# Binder Mutations Against 6-Carboxy-5,6,7,8-Tetrahydropterin Synthase

The target is 6-carboxy-5,6,7,8-tetrahydropterin synthase from Bacillota.

Target sequence: MSKDGYRLTVKISFSAAHFLREYAGKCSNLHGHTWIAECSVEGSKLNSLGMLIDFHDLEDLVKEVTDEFDHSLINDHPSFSEEGLNPTAENLAWYIYHELEKKVDRSIYDIMVKEITLWESQDAYATYKRKE

Starting binder sequence: NEIVKTPGDRAELERHMKRLREIEERILQKARDKGASQGALDEVKDNFVLVIVMLKQQQDLTATRQVIAELEKILGDPNAAAKASAYLRKLLAQ

A model of the two together, with the target as the first chain:
């Protein structure tokens, strides 16, 4: 089923604070970051306007996920609370991937979420993608 | 100080959080228009998110109104970004 394909990537920034729980040998201090979620989708069938998906629609879907964290303490989010994941860049990239995947209605969009690269700073990022 | 207790108080706090984000965006836009570095913009963003988290946790309407009033004065200053960063850092140091 492999054909010629297209890859679209959008970047959405959000500002959120977090701290890492049970971090060995260090004081867990509250830190604020400007995060950039770099989200890539792939597909092969263009719509009647020649697009896999309108960039604005893709941006809106990503924002729906990142808005859960924007201007908040990530540790207060149910998925990152004491009973949830530690809010590392790796776990946050994983979360954004899977939530975006749920939001992409495959009956409307013939695209697949391929990877999330989450920039914690200008110099550091984590990438999540499924193994094939 | 007036602490959030009622649904009306909660609605007021939410309006204040929205106003803080509006002030932040206006400060950032003024800084971008003057050619501020990405590092300077990120410092403003980071300080704003930390103060917003602090104010949400405190649920203190009096303190929140005071922060907004001061930031609105700062927004009118030609050096708004630098003054906002200094003010917000001072709040966080308390």
């Amino acid at each position: 089923m492999s054909k010629d394909g297209y890859r679209l990537t959008v970047k959405i920034s959000f500002s959120a604070a977090h701290f890492l729980r049970e971090y060995a040998g260090k004081c867990s201090n509250l830190h604020g970051h400007t995060w950039i979620a770099e989200c890539s989708v792939e597909g092969s069938k263009l719509n009647s306007l020649g697009m896999l998906i309108d960039f604005h629609d893709l941006e809106d879907l990503v924002k729906e996920v990142t808005d859960e964290f924007d201007h908040s303490l990530i540790n207060d989010h149910p998925s990152f609370s004491e009973e949830g994941l530690n809010p590392t860049a790796e776990n946050l990239a994983w979360y954004i991937y899977h939530e975006l995947e749920k939001k992409v209605d495959r009956s409307i969009y013939d695209i697949m979420v391929k990877e999330i690269t989450l920039w914690e700073s200008q110099d550091a990022y984590a990438t999540y993608k499924r193994k094939e | 100080n007036e602490i959030v207790k009622t649904p009306g108080d909660r609605a007021e706090l939410e309006r204040h959080m929205k106003r803080l984000r509006e002030i932040e965006e206006r400060i950032l836009q003024k800084a971008r228009d003057k050619g501020a570095s990405q590092g300077a913009l990120d410092e403003v963003k980071d300080n704003f998110v930390l103060v917003i988290v602090m104010l949400k946790q405190q649920q203190d309407l009096t303190a929140t109104r005071q922060v907004i009033a001061e930031l609105e004065k700062i927004l009118g200053d030609p050096n708004a970004a630098a003054k906002a960063s200094a003010y917000l850092r001072k709040l966080l140091a308390q």

The structures and the binding outcomes below are all computed by a prediction model; none was measured in a laboratory.

## D46E with V53A

The starting design is the first baseline. Its D46, on helix 2, lies against the target's G32 and H33 and H-bonds to T34, both to the side chain and to the backbone. V53, further along the same helix, touches the target's S72 and L73. One mutation lengthens an acid; the other trims a hydrophobic side chain. Is the D46E, V53A mutant worth pursuing for binding?

Prediction: No, it is expected to bind far worse, and the baseline stands. The model cannot settle on a placement for this mutant, so there are no new contacts to read. The extra length at 46 or the lost bulk at 53 may be to blame, but this pair cannot say which.

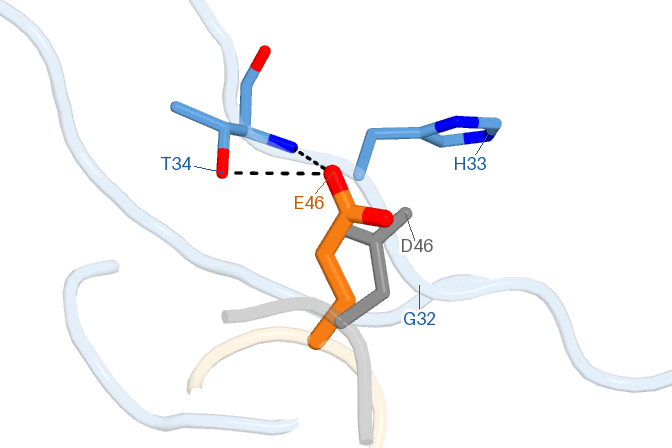
Close-up of D46E, with the target's G32, H33 and T34 in blue, the old side chain in gray and the new one in orange. Here and below, any dashes link polar atoms that lie close in one sampled model; the text follows the consensus of the predictions, so the two can differ.

## D46N

The same helix 2 position is now changed alone. D46 still touches the target's G32 and H33 and H-bonds to T34. Asparagine is almost the same size as aspartate but carries no charge. Is binding impaired by D46N?

Prediction: Not at all; it is expected to improve, and D46N becomes part of the baseline. N46 keeps the modelled contacts with the target's G32 and H33 and the H-bonds to T34, and adds an H-bond to the backbone of G32. A likely reason is that a neutral, polar side chain of this size suits this stretch of the target better than a charged one.

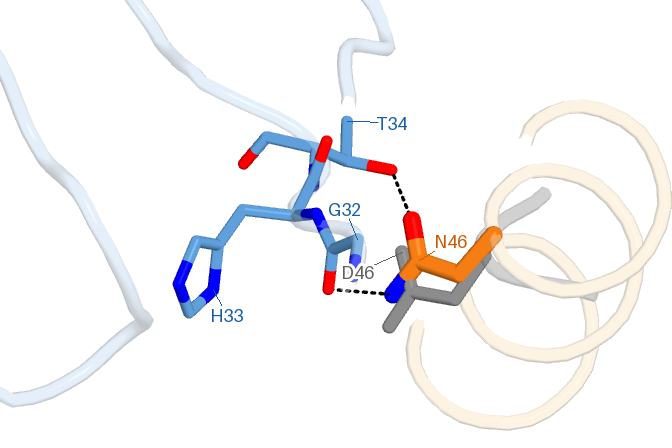
Close-up of D46N beside the target's G32, H33 and T34.

## E24P with D42P

E24, on helix 1, touches the target's H71 and H-bonds to it. D42, on helix 2, rests against the target's T34. Both become proline. Evaluate how E24P and D42P together affect this binder compared with the baseline.

Prediction: It probably falls far short of the baseline, which is kept. No dependable placement on the target emerges. Proline fits poorly inside a helix, and both mutations fall within one, so damage to the binder's own fold is a plausible cause. The polar groups at 24 and 42 are lost as well.

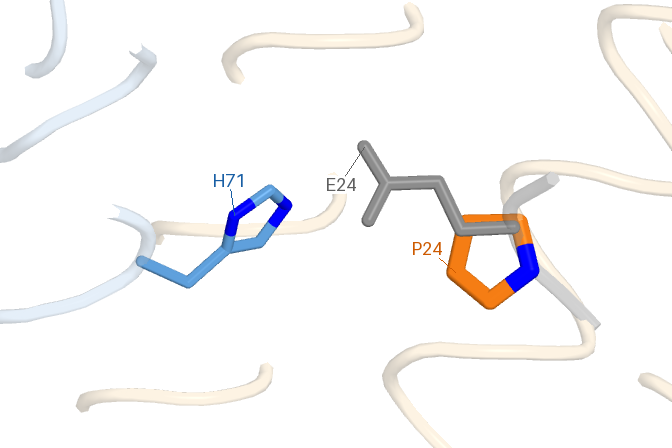
Close-up of E24P, laid onto the earlier design's pose, with the target's H71.

## L50M with I52L

Both residues are on helix 2. L50 lies against the target's L30 and H31, while I52 only grazes H71. Each mutation swaps one hydrophobic side chain for another of similar size. Is the L50M, I52L mutant worth pursuing for binding?

Prediction: Not for binding; it is expected to be about unchanged, and the baseline is kept without these mutations. M50 holds the same two target residues, and L52 now makes fuller contact with H71. Elsewhere, the binder's N46 loses its contact with the target's G32. Similar size and polarity probably explain why so little changes.

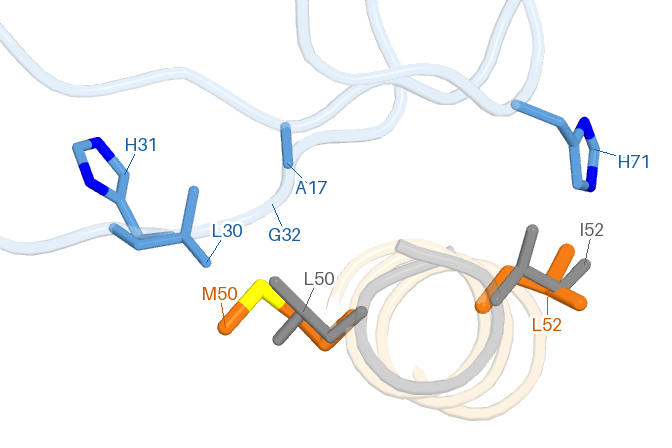
Close-up of L50M and I52L, with the target's A17, L30, H31, G32 and H71.

## R21K with E24R

Both residues are on helix 1. In the baseline, R21 forms a salt bridge with the target's D70 and also touches and H-bonds to H71. E24 touches and H-bonds to H71 too. R21K keeps a positive charge; E24R turns a negative one positive. Is binding impaired by R21K and E24R together?

Prediction: Yes, severely, and the baseline stands. The mutant has no reliable modelled placement. The charge reversal at 24 is the more drastic mutation and may matter most, but the two were not tried apart.

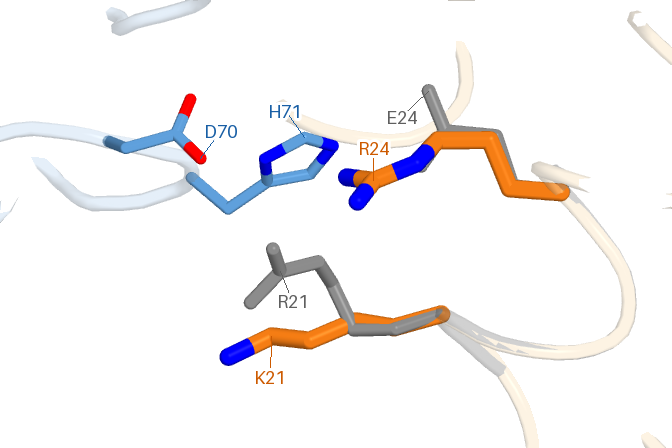
Close-up of R21K and E24R, laid onto the earlier design's pose, with the target's D70 and H71.

## R21E with D42N

R21, on helix 1, still has its salt bridge to the target's D70 and its contact and H-bond with H71. D42, on helix 2, touches the target's T34. R21E reverses a charge, and D42N removes one. Evaluate how R21E and D42N together affect this binder compared with the baseline.

Prediction: It probably outperforms the baseline, and both mutations are carried forward. E21 still touches the target's H71, but its negative charge now sits close to that of D70. N42 touches T34 as D42 did. These contacts do not explain the gain, since a salt bridge has given way to two like charges. Nor can the gain be assigned to either mutation.

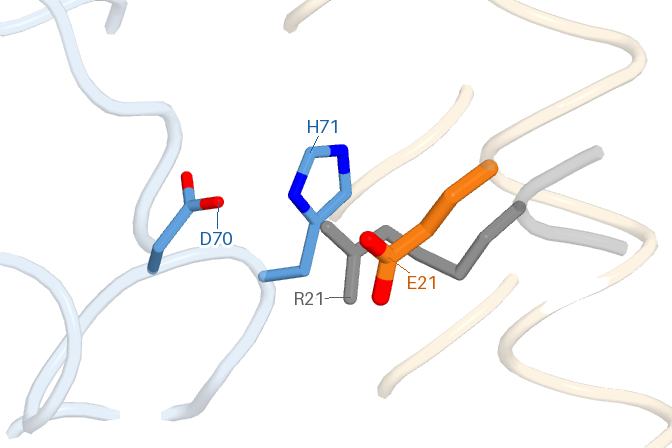
Close-up of R21E, with the target's D70 and H71.

## E21L

E21, on helix 1, touches the target's H71 and lies near the like-charged D70. Leucine removes the charge but keeps a sizeable side chain. Is the E21L mutant worth pursuing for binding?

Prediction: No, it is expected to bind worse, and E21 stays in the baseline. L21 still touches the target's H71, while the binder's L50 loses its contact with G32. Contact with H71 is evidently not enough by itself; the missing polar, charged group may be part of the cost.

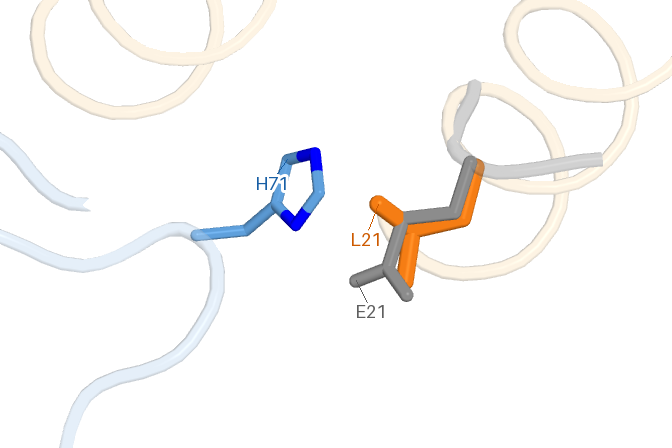
Close-up of E21L, with the target's H71.

## V53F

V53, on helix 2, touches the target's S72 and L73. Phenylalanine is also hydrophobic, but much larger and aromatic. Is binding impaired by V53F?

Prediction: Yes, strongly, and V53 is retained. The model gives no trustworthy placement for the mutant. As the side chain stays hydrophobic, its added bulk is the likelier problem: there may be no room for a ring here.

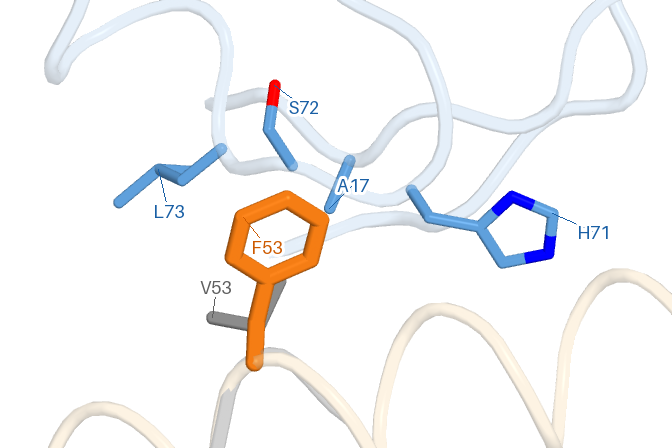
Close-up of V53F, laid onto the earlier design's pose, with the target's A17, H71, S72 and L73.

## G39L with I52Y

Both residues are on helix 2. G39 comes just within reach of the target's Q122, and I52 touches H71. Both mutations add bulk, and I52Y also adds an aromatic ring and a hydroxyl. Evaluate how G39L and I52Y together affect this binder compared with the baseline.

Prediction: It probably underperforms the baseline by a wide margin, so neither mutation is kept. L39 has no more than a marginal contact with the target's Q122, and Y52 touches H71 much as I52 did. The visible loss is elsewhere: the binder's K56 no longer H-bonds to the backbone of H71. Crowding by the larger side chains could be responsible, but the contacts alone do not account for so large a drop.

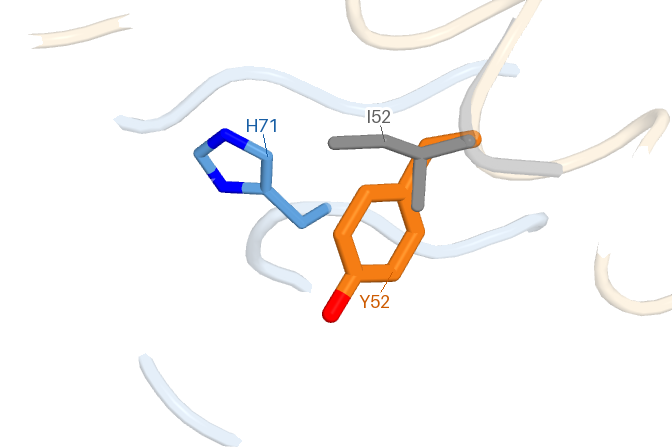
Close-up of I52Y, with the target's H71.

## E21H with V49I

E21, on helix 1, touches the target's H71 near D70. V49, on helix 2, touches the target's S15, A16 and H71. E21H replaces an acid with an aromatic ring, while V49I makes a hydrophobic side chain slightly larger. Is the E21H, V49I mutant worth pursuing for binding?

Prediction: No, it is expected to bind far worse, and the baseline is unchanged. No firm placement is found. Losing the acid at 21 and adding bulk at 49 are both possible causes, and this mutant cannot separate them.

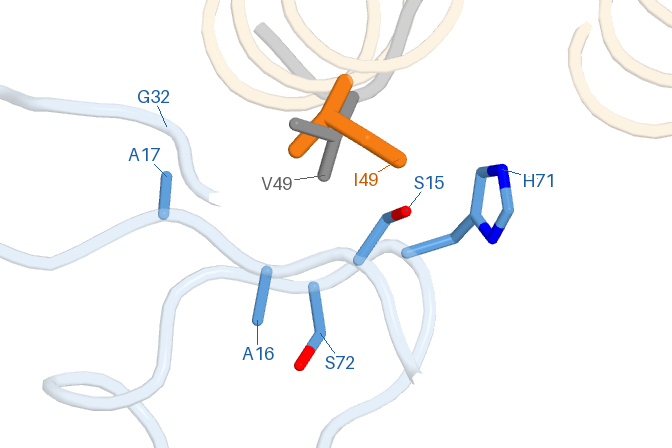
Close-up of V49I, with the target's S15, A16, A17, G32, H71 and S72.

## E24I with V53A

E24, on helix 1, H-bonds to the target's H71. V53, on helix 2, touches S72 and L73. E24I exchanges an acid for a hydrophobic side chain that cannot H-bond, and V53A removes bulk. Is binding impaired by E24I and V53A together?

Prediction: Yes, badly, and both original residues remain. The mutant's position on the target is left unresolved. The lost H-bonding ability at 24 is one plausible cause and the smaller side chain at 53 another.

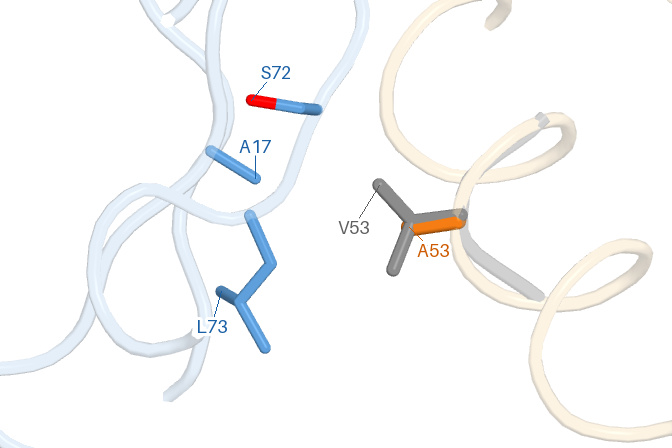
Close-up of V53A, laid onto the earlier design's pose, with the target's A17, S72 and L73.

## V49H with K56E

Both residues are on helix 2. V49 touches the target's S15, A16 and H71, and K56 H-bonds to the backbone of H71. V49H brings in a larger, polar ring, and K56E reverses a charge. Evaluate how V49H and K56E together affect this binder compared with the baseline.

Prediction: It probably does far worse than the baseline, which stays in place. Again the model commits to no placement. Histidine may be too large or too polar for the site V49 fills, and glutamate cannot be assumed to replace lysine's H-bond, but the blame cannot be divided.

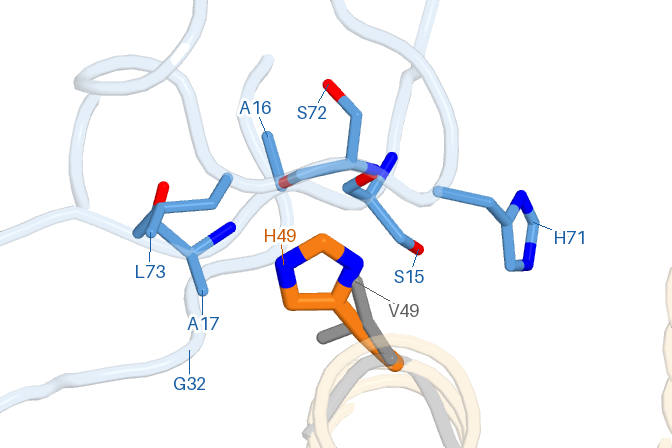
Close-up of V49H, laid onto the earlier design's pose, with the target's S15, A16, A17, G32, H71, S72 and L73.

## E21G

E21, on helix 1, touches the target's H71, with D70 close by. Glycine leaves no side chain at all. Is the E21G mutant worth pursuing for binding?

Prediction: No, it is expected to bind far worse, and E21 stays. G21 has no lasting contact with the target. With no side chain, it probably cannot reach H71.

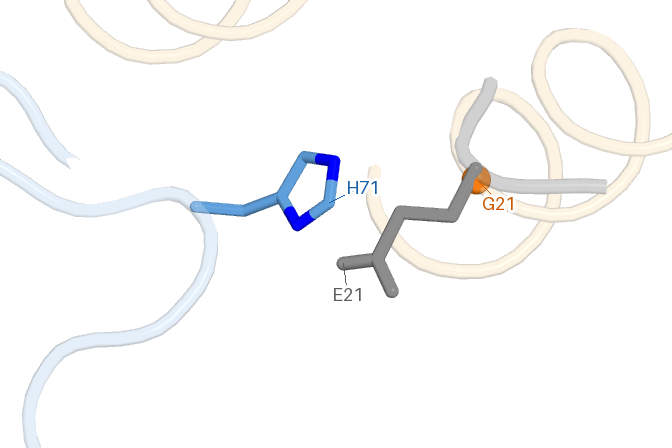
Close-up of E21G, with the target's H71.

## K45R with L50E

Both residues are on helix 2. K45 has only marginal contact with the target's S13, S15 and T34. L50 lies against L30, H31 and G32. K45R keeps its positive charge on a larger group, while L50E turns a hydrophobic side chain into an acid. Is binding impaired by K45R and L50E together?

Prediction: Not at all; it is expected to be far stronger, and both mutations join the baseline. R45 now makes firm contact with the target's T34. E50 keeps L50's three target neighbors and adds an H-bond to the backbone of G32, which the binder's V49 now touches too. The new polar contact probably helps, but the two mutations share the credit.

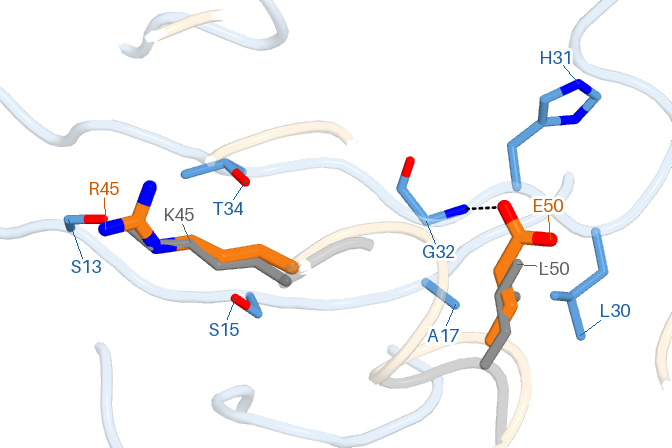
Close-up of L50E and K45R, with the target's S13, S15, A17, L30, H31, G32 and T34.

## E21D

E21, on helix 1, still touches the target's H71 near D70. Aspartate has the same charge on a shorter side chain. Evaluate how E21D affects this binder compared with the baseline.

Prediction: It probably underperforms the baseline by a large margin, and E21 is kept. D21 has only a slight contact with the target's H71. Since the charge is the same, the shorter reach is the likely reason.

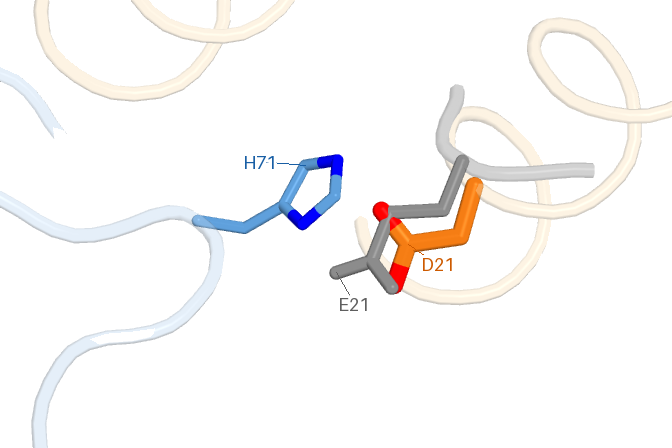
Close-up of E21D, with the target's H71.

## E21S

The baseline's E21 on helix 1 has the same neighbors, the target's H71 and D70. Serine is short, polar and uncharged. Is the E21S mutant worth pursuing for binding?

Prediction: No, it is expected to bind worse, and E21 remains. S21 makes only a faint contact with the target's H71. Here too, a side chain that is too short is a reasonable explanation.

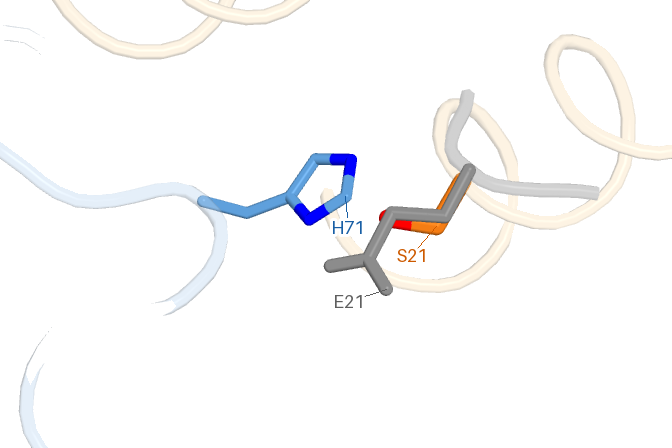
Close-up of E21S, with the target's H71.

## The best design

The overall best is the baseline left after the last mutant. It carries R21E, D42N, K45R, D46N and L50E, and is predicted to bind far better than the starting design, with a confidently modelled interface.

Final binder sequence: NEIVKTPGDRAELERHMKRLEEIEERILQKARDKGASQGALNEVRNNFVEVIVMLKQQQDLTATRQVIAELEKILGDPNAAAKASAYLRKLLAQ

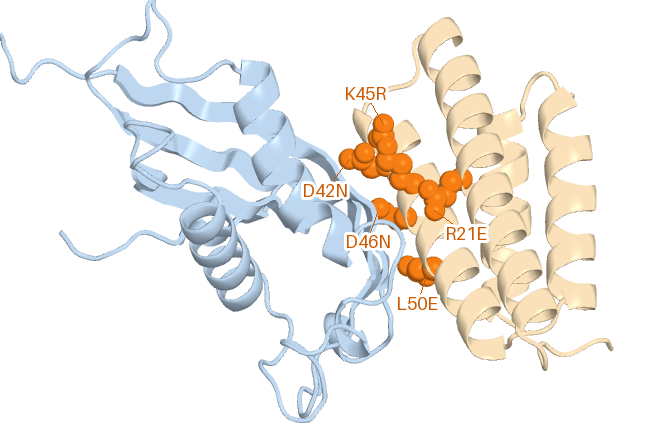
The whole final complex, with the target in pale blue, the binder in pale orange and the side chains that differ from the start as orange spheres.

## What this target wants from a binder

The predictions favor two binder helices with different tasks. On helix 1, position 21 favors glutamate, which is long enough to touch the target's H71. Leucine, glycine, aspartate and serine are each predicted to be worse there, so neither contact nor charge alone is sufficient. Why an acid is favored so close to the target's D70 remains unexplained. E24 H-bonds to H71 and is best kept, although it was only ever changed alongside another residue.

On helix 2, position 46 favors a neutral, polar asparagine against the target's G32, H33 and T34. Positions 45 and 50 favor arginine and glutamate as a pair, touching T34 and the L30 to G32 stretch. N42 also touches T34, though its own contribution is unproven.

Position 53 favors valine: phenylalanine alone is predicted to be far worse, and alanine appears only in mutants that fail with a second change. V49 touches the target's S15, A16, G32 and H71, and K56 H-bonds to the backbone of H71. Keeping both is the cautious choice, since their replacements were tested only in pairs.

The predictions advise against proline within the helices, shortened side chains at 21 and a bulky ring at 53. They also counsel caution with added bulk at 39, 49 and 52, where the evidence comes from combined mutations.